Researcher: This site mixes an exposed hydrophobic stretch with aromatic and charged side chains, so a binder has to cover the greasy parts without stranding the charges. The target is a TNase-like domain-containing protein from Gemmataceae, and the binder is a nanobody, numbered sequentially rather than by an antibody scheme.

Target: MIPLLYVFALCTAIDGDTLRCGDERVRLARIDSVERGQPGFQEAKDAMRLMIEGKEVRCYVRKREKYGRLLGECGTAETPSLSDAMLDRGLAEPYRGKP

Starting nanobody: DVQLVESGGGLVQAGGSLRLSCAASGFTFGSYAMYWGRQAPGKGREWVSGINSDGDNTAYASSVKGRFTISRDNAKNTLYLQMNNLKPEDTALYYCVKVTPTFDSDGNPKAEDEYWGQGTQVTVSS

Modelled complex:
Amino acid sequence: MIPLLYVFALCTAIDGDTLRCGDERVRLARIDSVERGQPGFQEAKDAMRLMIEGKEVRCYVRKREKYGRLLGECGTAETPSLSDAMLDRGLAEPYRGKP
Amino acid sequence: DVQLVESGGGLVQAGGSLRLSCAASGFTFGSYAMYWGRQAPGKGREWVSGINSDGDNTAYASSVKGRFTISRDNAKNTLYLQMNNLKPEDTALYYCVKVTPTFDSDGNPKAEDEYWGQGTQVTVSS
């Protein structure tokens, strides 16, 4: 099954692995970022925000989760893989669970 | 050769409806997700809607959600866009779009091949 492309003009960071884009929340399937209340949470959230704010965000979505969150992978022209960028910066780890 | 030929555009008053069609050829239509894009005067191209190959998953830009419905008929190699409650800001050249992403071994999107049709003009008067 080919993932469905969503193109968002306006996104913000909820945290280091989850975006809010208009009415949608998008979870980056490949990574697991620092949870709220742990050291490094704000750093990870800020890094994501700086990569996406003011930029067109393109997400390939493989499914909509039970509570409406989109699950996929996203990028911008400047940062083709947001997941790789977070991993390279040490601000997320590879997701070890099931997508 | 990938060919995408849109039709069904026209002049309509605000609140009206139009149904766009896109005849596709040169590839296995039912194997690909398909999209509608548009370009309003003086603006860049804008993604409008998408539909997966089976037709059971759809996506919409927030500006058209609830008013536009994308559909497809794989037996006829045809993509559709039903546009209801049209507004002057919907005035644009509407394009049928095929996007073929390439993913790396980690599942990240890499290069994308985009094919855009000739477009069909939709003009919504106030």

Modeller: All structures and outcomes here are computed, not measured. Each candidate is compared with the template, the best design so far, and all mutations are in the nanobody.

Researcher: What about P101->L, D106->F, N108->Y and E114->D in CDR3? P101 rests on target Y60, D106's backbone hydrogen-bonds to R30, N108 to R30, S81 and D84, and E114 pairs with R58.

Modeller: The candidate is far less likely to bind, by the model, and finds no reliable pose. Losing N108's polar network may matter, but the mutations can't be separated.

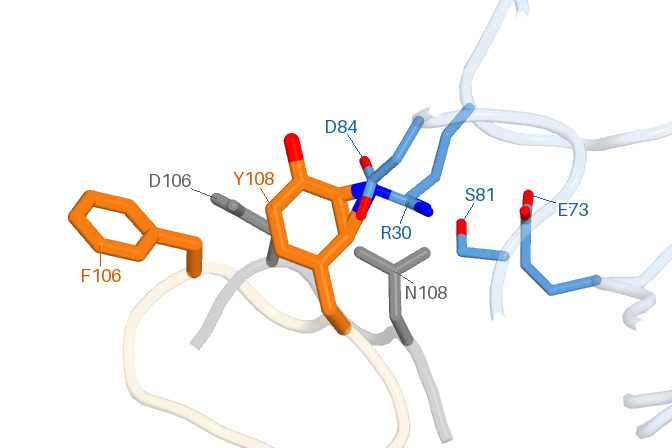
N108->Y and D106->F near target R30, E73, S81 and D84, with old side chains gray, new ones orange and the target blue. The close-ups each come from a single predicted structure, whose polar contacts are dashed; the discussion ignores those that don't recur across predictions.

Researcher: And Y35->Q, D106->E and P109->S? Y35 in CDR1 covers target L4 and L5 and bonds to L5's backbone; D106 meets R30, and P109 meets Y60.

Modeller: Predicted binding is much worse, with no settled placement. Glutamine and serine probably make poor covers for hydrophobic surface.

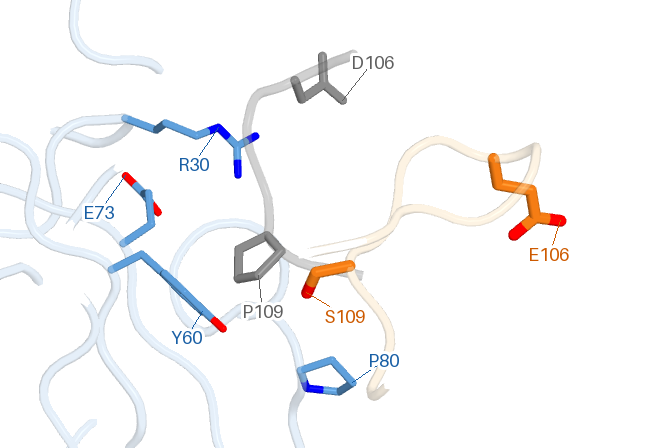
P109->S and D106->E, overlaid on the earlier pose, with target R30, Y60, E73 and P80.

Researcher: Take S31->A, Y35->T and A59->V. S31 grazes target I2, Y35 lies on L4 and L5, and A59 in CDR2 sits against L4 and Y6.

Modeller: This is predicted to bind far more weakly, and its position is uncertain. Threonine may leave a gap, or valine may crowd the target.

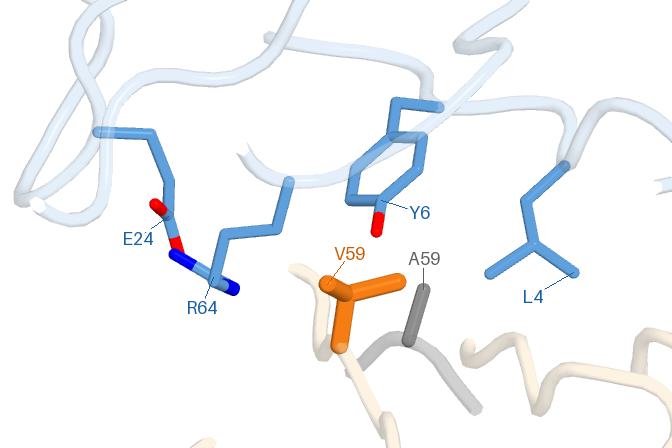
A59->V beside target L4, Y6, E24 and R64.

Researcher: How do G55->N, N57->K and P109->I fare? In CDR2, G55 has no lasting contact and N57 brushes target L4; P109 leans on Y60.

Modeller: By the model, binding becomes much less likely, and no convincing complex forms. The lysine might be unwelcome near target K63, though it isn't tested alone.

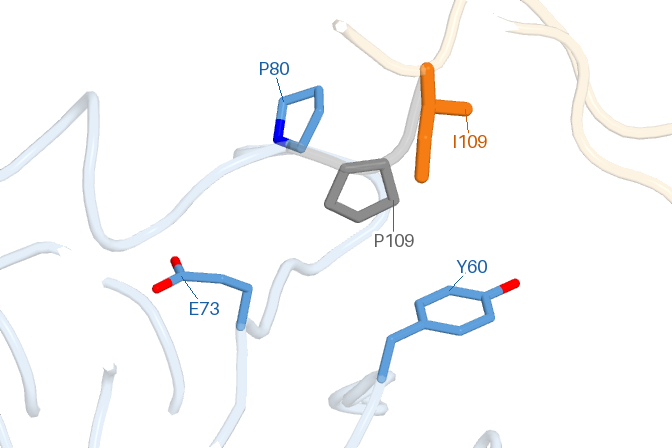
P109->I, overlaid on the earlier pose, with target Y60, E73 and P80.

Researcher: What of V99->L alone, where the CDR3 valine touches target L5?

Modeller: It is predicted to bind worse. Leucine packs against Y60 instead, and the salt bridge from binder E114 to R58 disappears. The longer side chain may shift the loop.

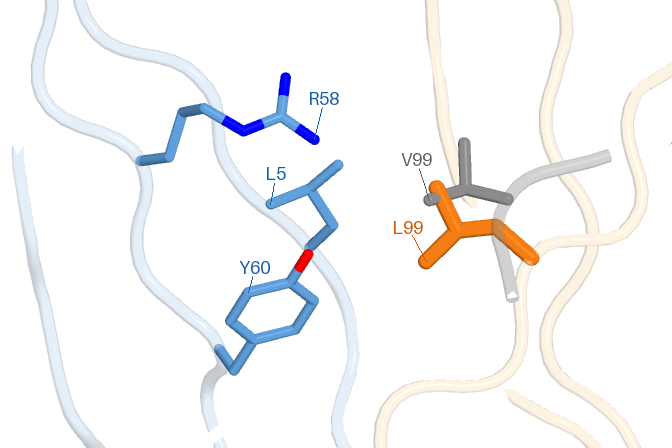
V99->L among target L5, R58 and Y60.

Researcher: Consider Y32->I, A33->M and P101->K. Y32 skims target I2, A33 skims L4, and P101 lies on Y60.

Modeller: The prediction is for much weaker binding, in a different pose. I32 grazes D23, M33 meets L10 and G22, and K101 lies on Y6 and F8, bonding to V7's backbone. These contacts apparently can't replace the original fit.

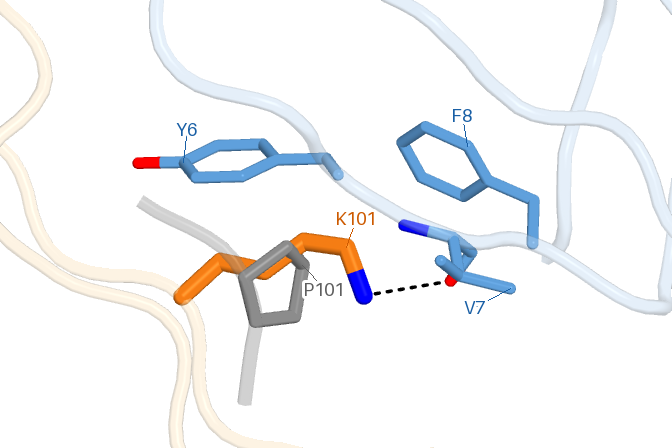
P101->K with target Y6, V7 and F8, the old binder overlaid on the new pose.

Researcher: And E112->F? This CDR3 glutamate forms a salt bridge with target R58, and both hydrogen-bonds to and packs against Y60.

Modeller: That candidate is far less likely to bind, by the model, and lacks a dependable pose. Phenylalanine can supply packing but neither polar interaction, which suggests that those help anchor the loop.

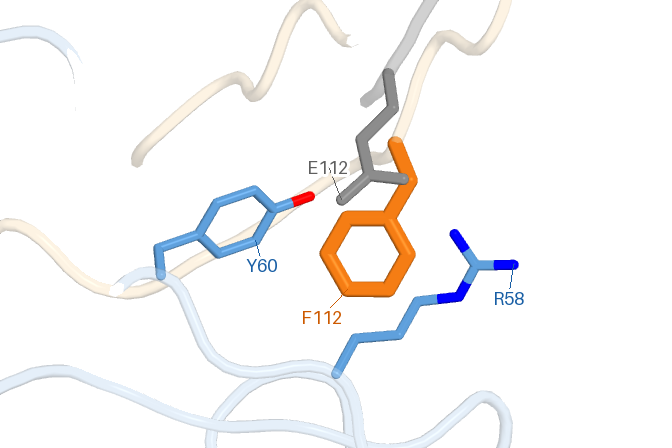
E112->F beside target R58 and Y60.

Researcher: Suppose N57->K, P101->F, P109->I and E112->F come together. N57 is at the edge of target L4, the others touch Y60, and E112 also holds R58.

Modeller: It is predicted to bind far worse, with no clear docking position. Losing E112 could be enough to explain that.

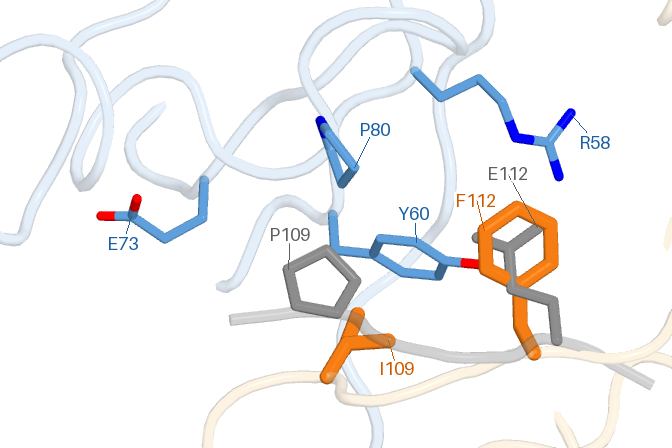
E112->F and P109->I, overlaid on the earlier pose, with target R58, Y60, E73 and P80.

Researcher: What about N52->L, F103->S and N108->L? N52 brushes target L4, F103 covers P3 and Y60, and N108 bonds to R30, S81 and D84.

Modeller: Much weaker binding is predicted, and the pose is unresolved. Removing an aromatic cover and a polar network together is a plausible cause.

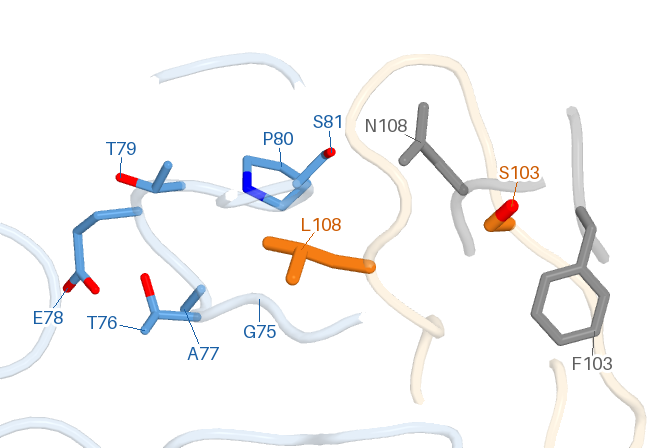
N108->L and F103->S, overlaid on the earlier pose, with target G75 through S81.

Researcher: How about N57->M, replacing the asparagine that only just reaches target L4?

Modeller: This is predicted to bind more tightly and becomes the template. Methionine packs against L4, Y6, V61 and K63, while binder T58 gains a backbone hydrogen bond to Y6. A flexible, nonpolar chain seems to fill space that asparagine left open.

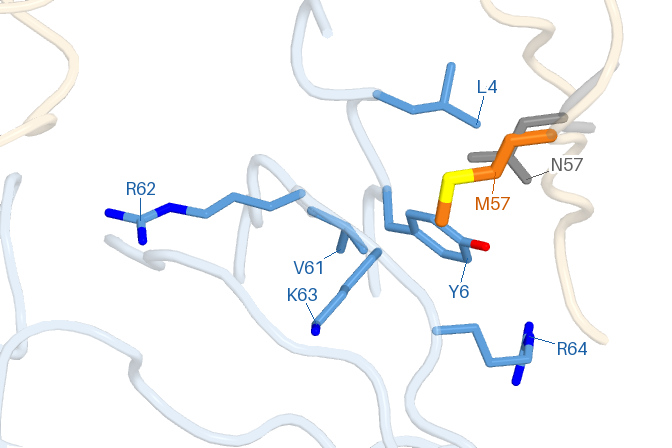
N57->M among target L4, Y6, V61, R62, K63 and R64.

Researcher: On that template, take S53->G, V99->L and P109->I. S53 has no regular partner, V99 now just grazes target L5 and Y60, and P109 rests on Y60.

Modeller: The candidate is predicted to bind better, so all three carry forward. L99 and I109 both pack against Y60, and G53 stays out of contact. Better enclosure of that ring may outweigh M57 leaving L4 and V61 and E114 losing R58.

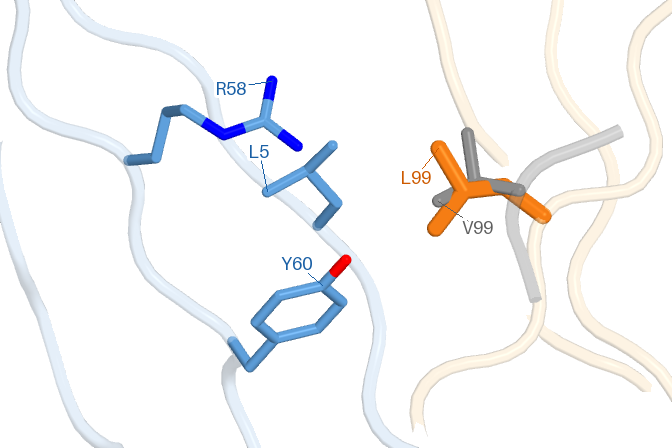
V99->L with target L5, R58 and Y60.

Researcher: What does reverting with L99->V do, given leucine's contact with target Y60?

Modeller: Predicted binding is weaker. Valine hardly reaches L5 or Y60, although M57 regains L4 and V61 and P101 picks up I2. Leucine thus helps here but hurt the starting design, so its value seems to depend on the other mutations.

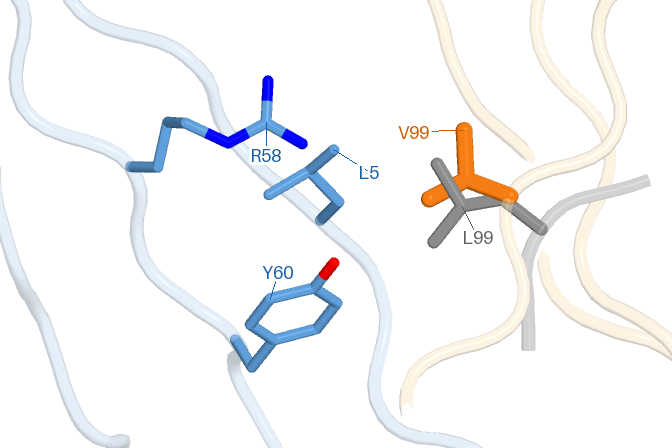
L99->V with target L5, R58 and Y60.

Researcher: Now I51->H, F103->Y, N108->K and K110->V. I51 skims target L4, F103 covers P3 and Y60, N108 bonds to S81 and D84, and K110 has no stable contact.

Modeller: Binding is more likely, by the model, and this becomes the template. K108 forms a salt bridge with D84 and packs against R30. Y103 keeps only P3, H51 still skims L4, and V110 stays free. Binder N52 gains packing on I2 and L4 and a bond to I2's backbone, while M57 loses K63 and T58 its bond to Y6. The new charge pair may help, but the gain belongs to the set.

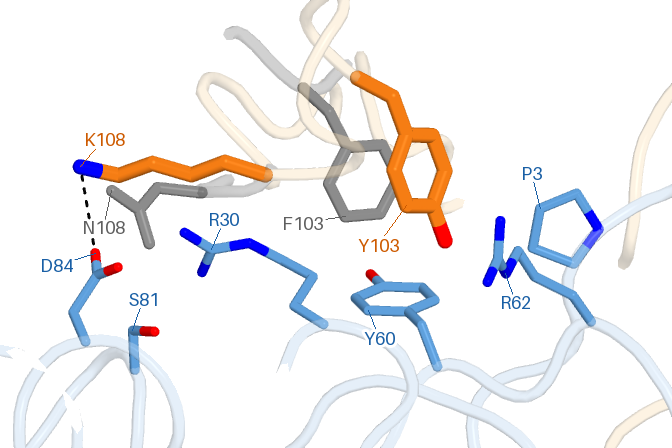
N108->K and F103->Y with target P3, R30, Y60, R62, S81 and D84.

Researcher: And D54->N, P101->L, K108->N and E112->F? D54 brushes target M1 and I2, P101 lies on P3 and Y60, K108 pairs with D84, and E112 holds R58 and Y60.

Modeller: This is predicted to bind much worse. N54 grazes M1, L101 keeps proline's partners, N108 bonds to R30, and F112 scarcely reaches R58 or Y60. Giving up both salt bridges probably costs more than E114 recovers by pairing with R58 again.

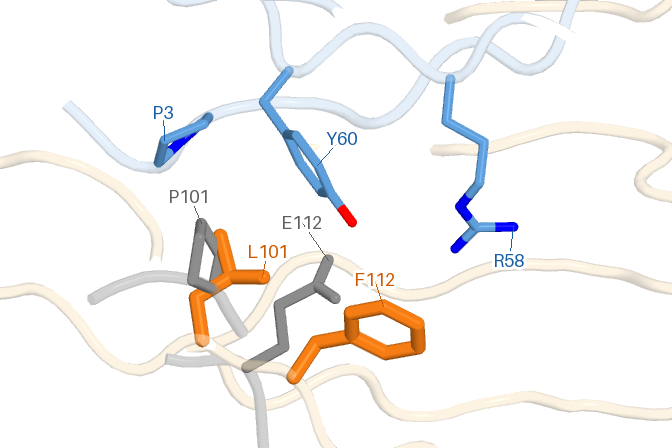
P101->L and E112->F with target P3, R58 and Y60.

Researcher: What about K108->E alone, at the lysine touching target R30 and D84?

Modeller: It is less likely to bind, by the model. Glutamate still lies against D84, so repulsion presumably replaces attraction.

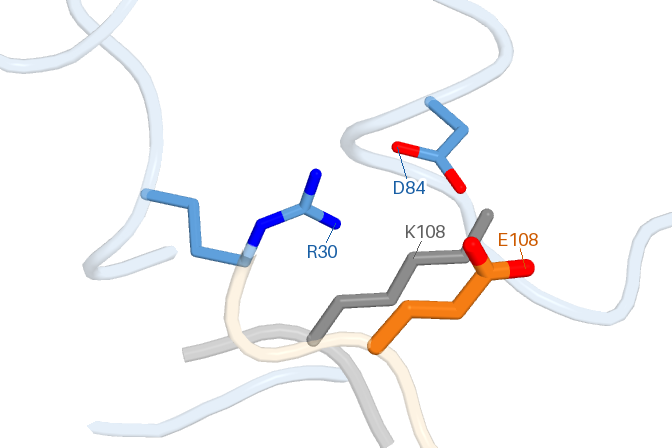
K108->E beside target R30 and D84.

Researcher: Consider Y103->F, G107->D, K108->N and E112->F. Y103 covers target P3, G107 skims R30 and E73, K108 pairs with D84, and E112 holds R58 and Y60.

Modeller: The model predicts weaker binding. F103 keeps P3, N108 bonds to R30, and F112 packs against Y60. D107 gains a salt bridge with R62, which may partly offset those lost at 108 and 112.

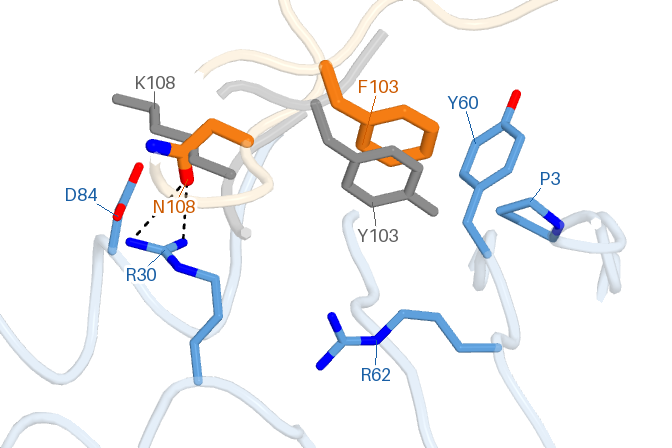
K108->N and Y103->F with target P3, R30, Y60, R62 and D84.

Researcher: And G107->W, where glycine lightly touches target R30 and E73?

Modeller: Predicted binding is essentially unchanged, and the template stays. Tryptophan lies against R30, M57 regains L4 and K63, and T58 bonds to Y6 again. The contacts don't explain why nothing is gained.

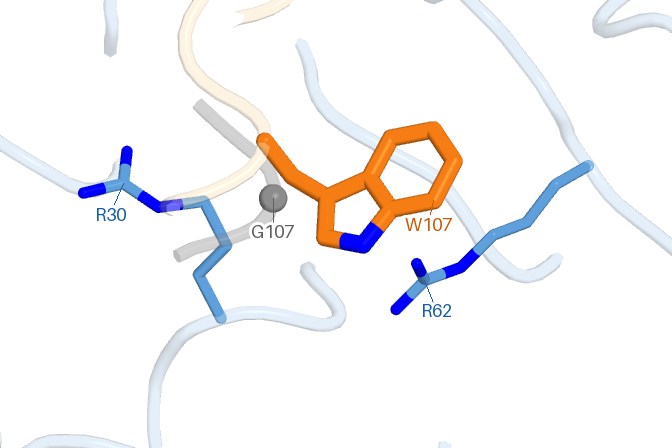
G107->W near target R30 and R62.

Researcher: What about M57->R? The methionine now sits against target M1 and Y6.

Modeller: It is predicted to bind far more weakly, with no trustworthy pose. A positive charge probably suits neither this hydrophobic patch nor nearby K63 and R64, consistent with the candidates carrying lysine here.

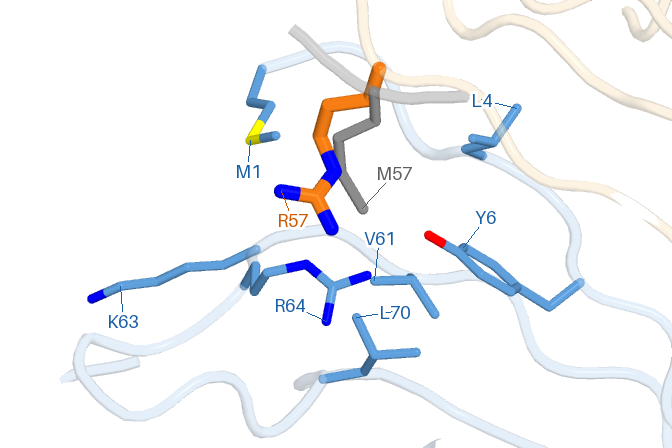
M57->R, overlaid on the earlier pose, with target M1, L4, Y6, V61, K63, R64 and L70.

Researcher: Which design comes out best overall?

Modeller: The one carrying I51->H, S53->G, N57->M, V99->L, F103->Y, N108->K, P109->I and K110->V. It is predicted to bind far better than the start, with a confidently modelled interface.

Final nanobody: DVQLVESGGGLVQAGGSLRLSCAASGFTFGSYAMYWGRQAPGKGREWVSGHNGDGDMTAYASSVKGRFTISRDNAKNTLYLQMNNLKPEDTALYYCVKLTPTYDSDGKIVAEDEYWGQGTQVTVSS

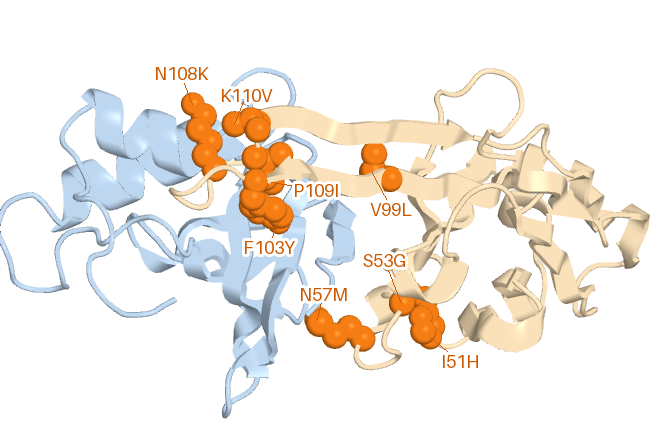
The final complex, with the target pale blue, the binder pale orange and side chains that differ from the start as orange spheres.

Researcher: So what does this target want from a binder?

Modeller: The predictions favor hydrophobic cover for the target's M1 to V7 stretch, from binder Y35, W47, M57, A59 and an aromatic at 103, with Y35 and N52 bonding to its backbone. Target Y60 wants nonpolar neighbors: P101, I109 and, in this background, L99. Around that core they favor complementary charges, with binder E112 holding R58 and Y60, and K108 facing D84.

They argue against a positive charge at 57, a negative one at 108, and trading E112 for an aromatic. Extra bulk at 107 brings no predicted benefit. Replacing Y35 or P101 also looks risky, though those were only changed alongside other residues.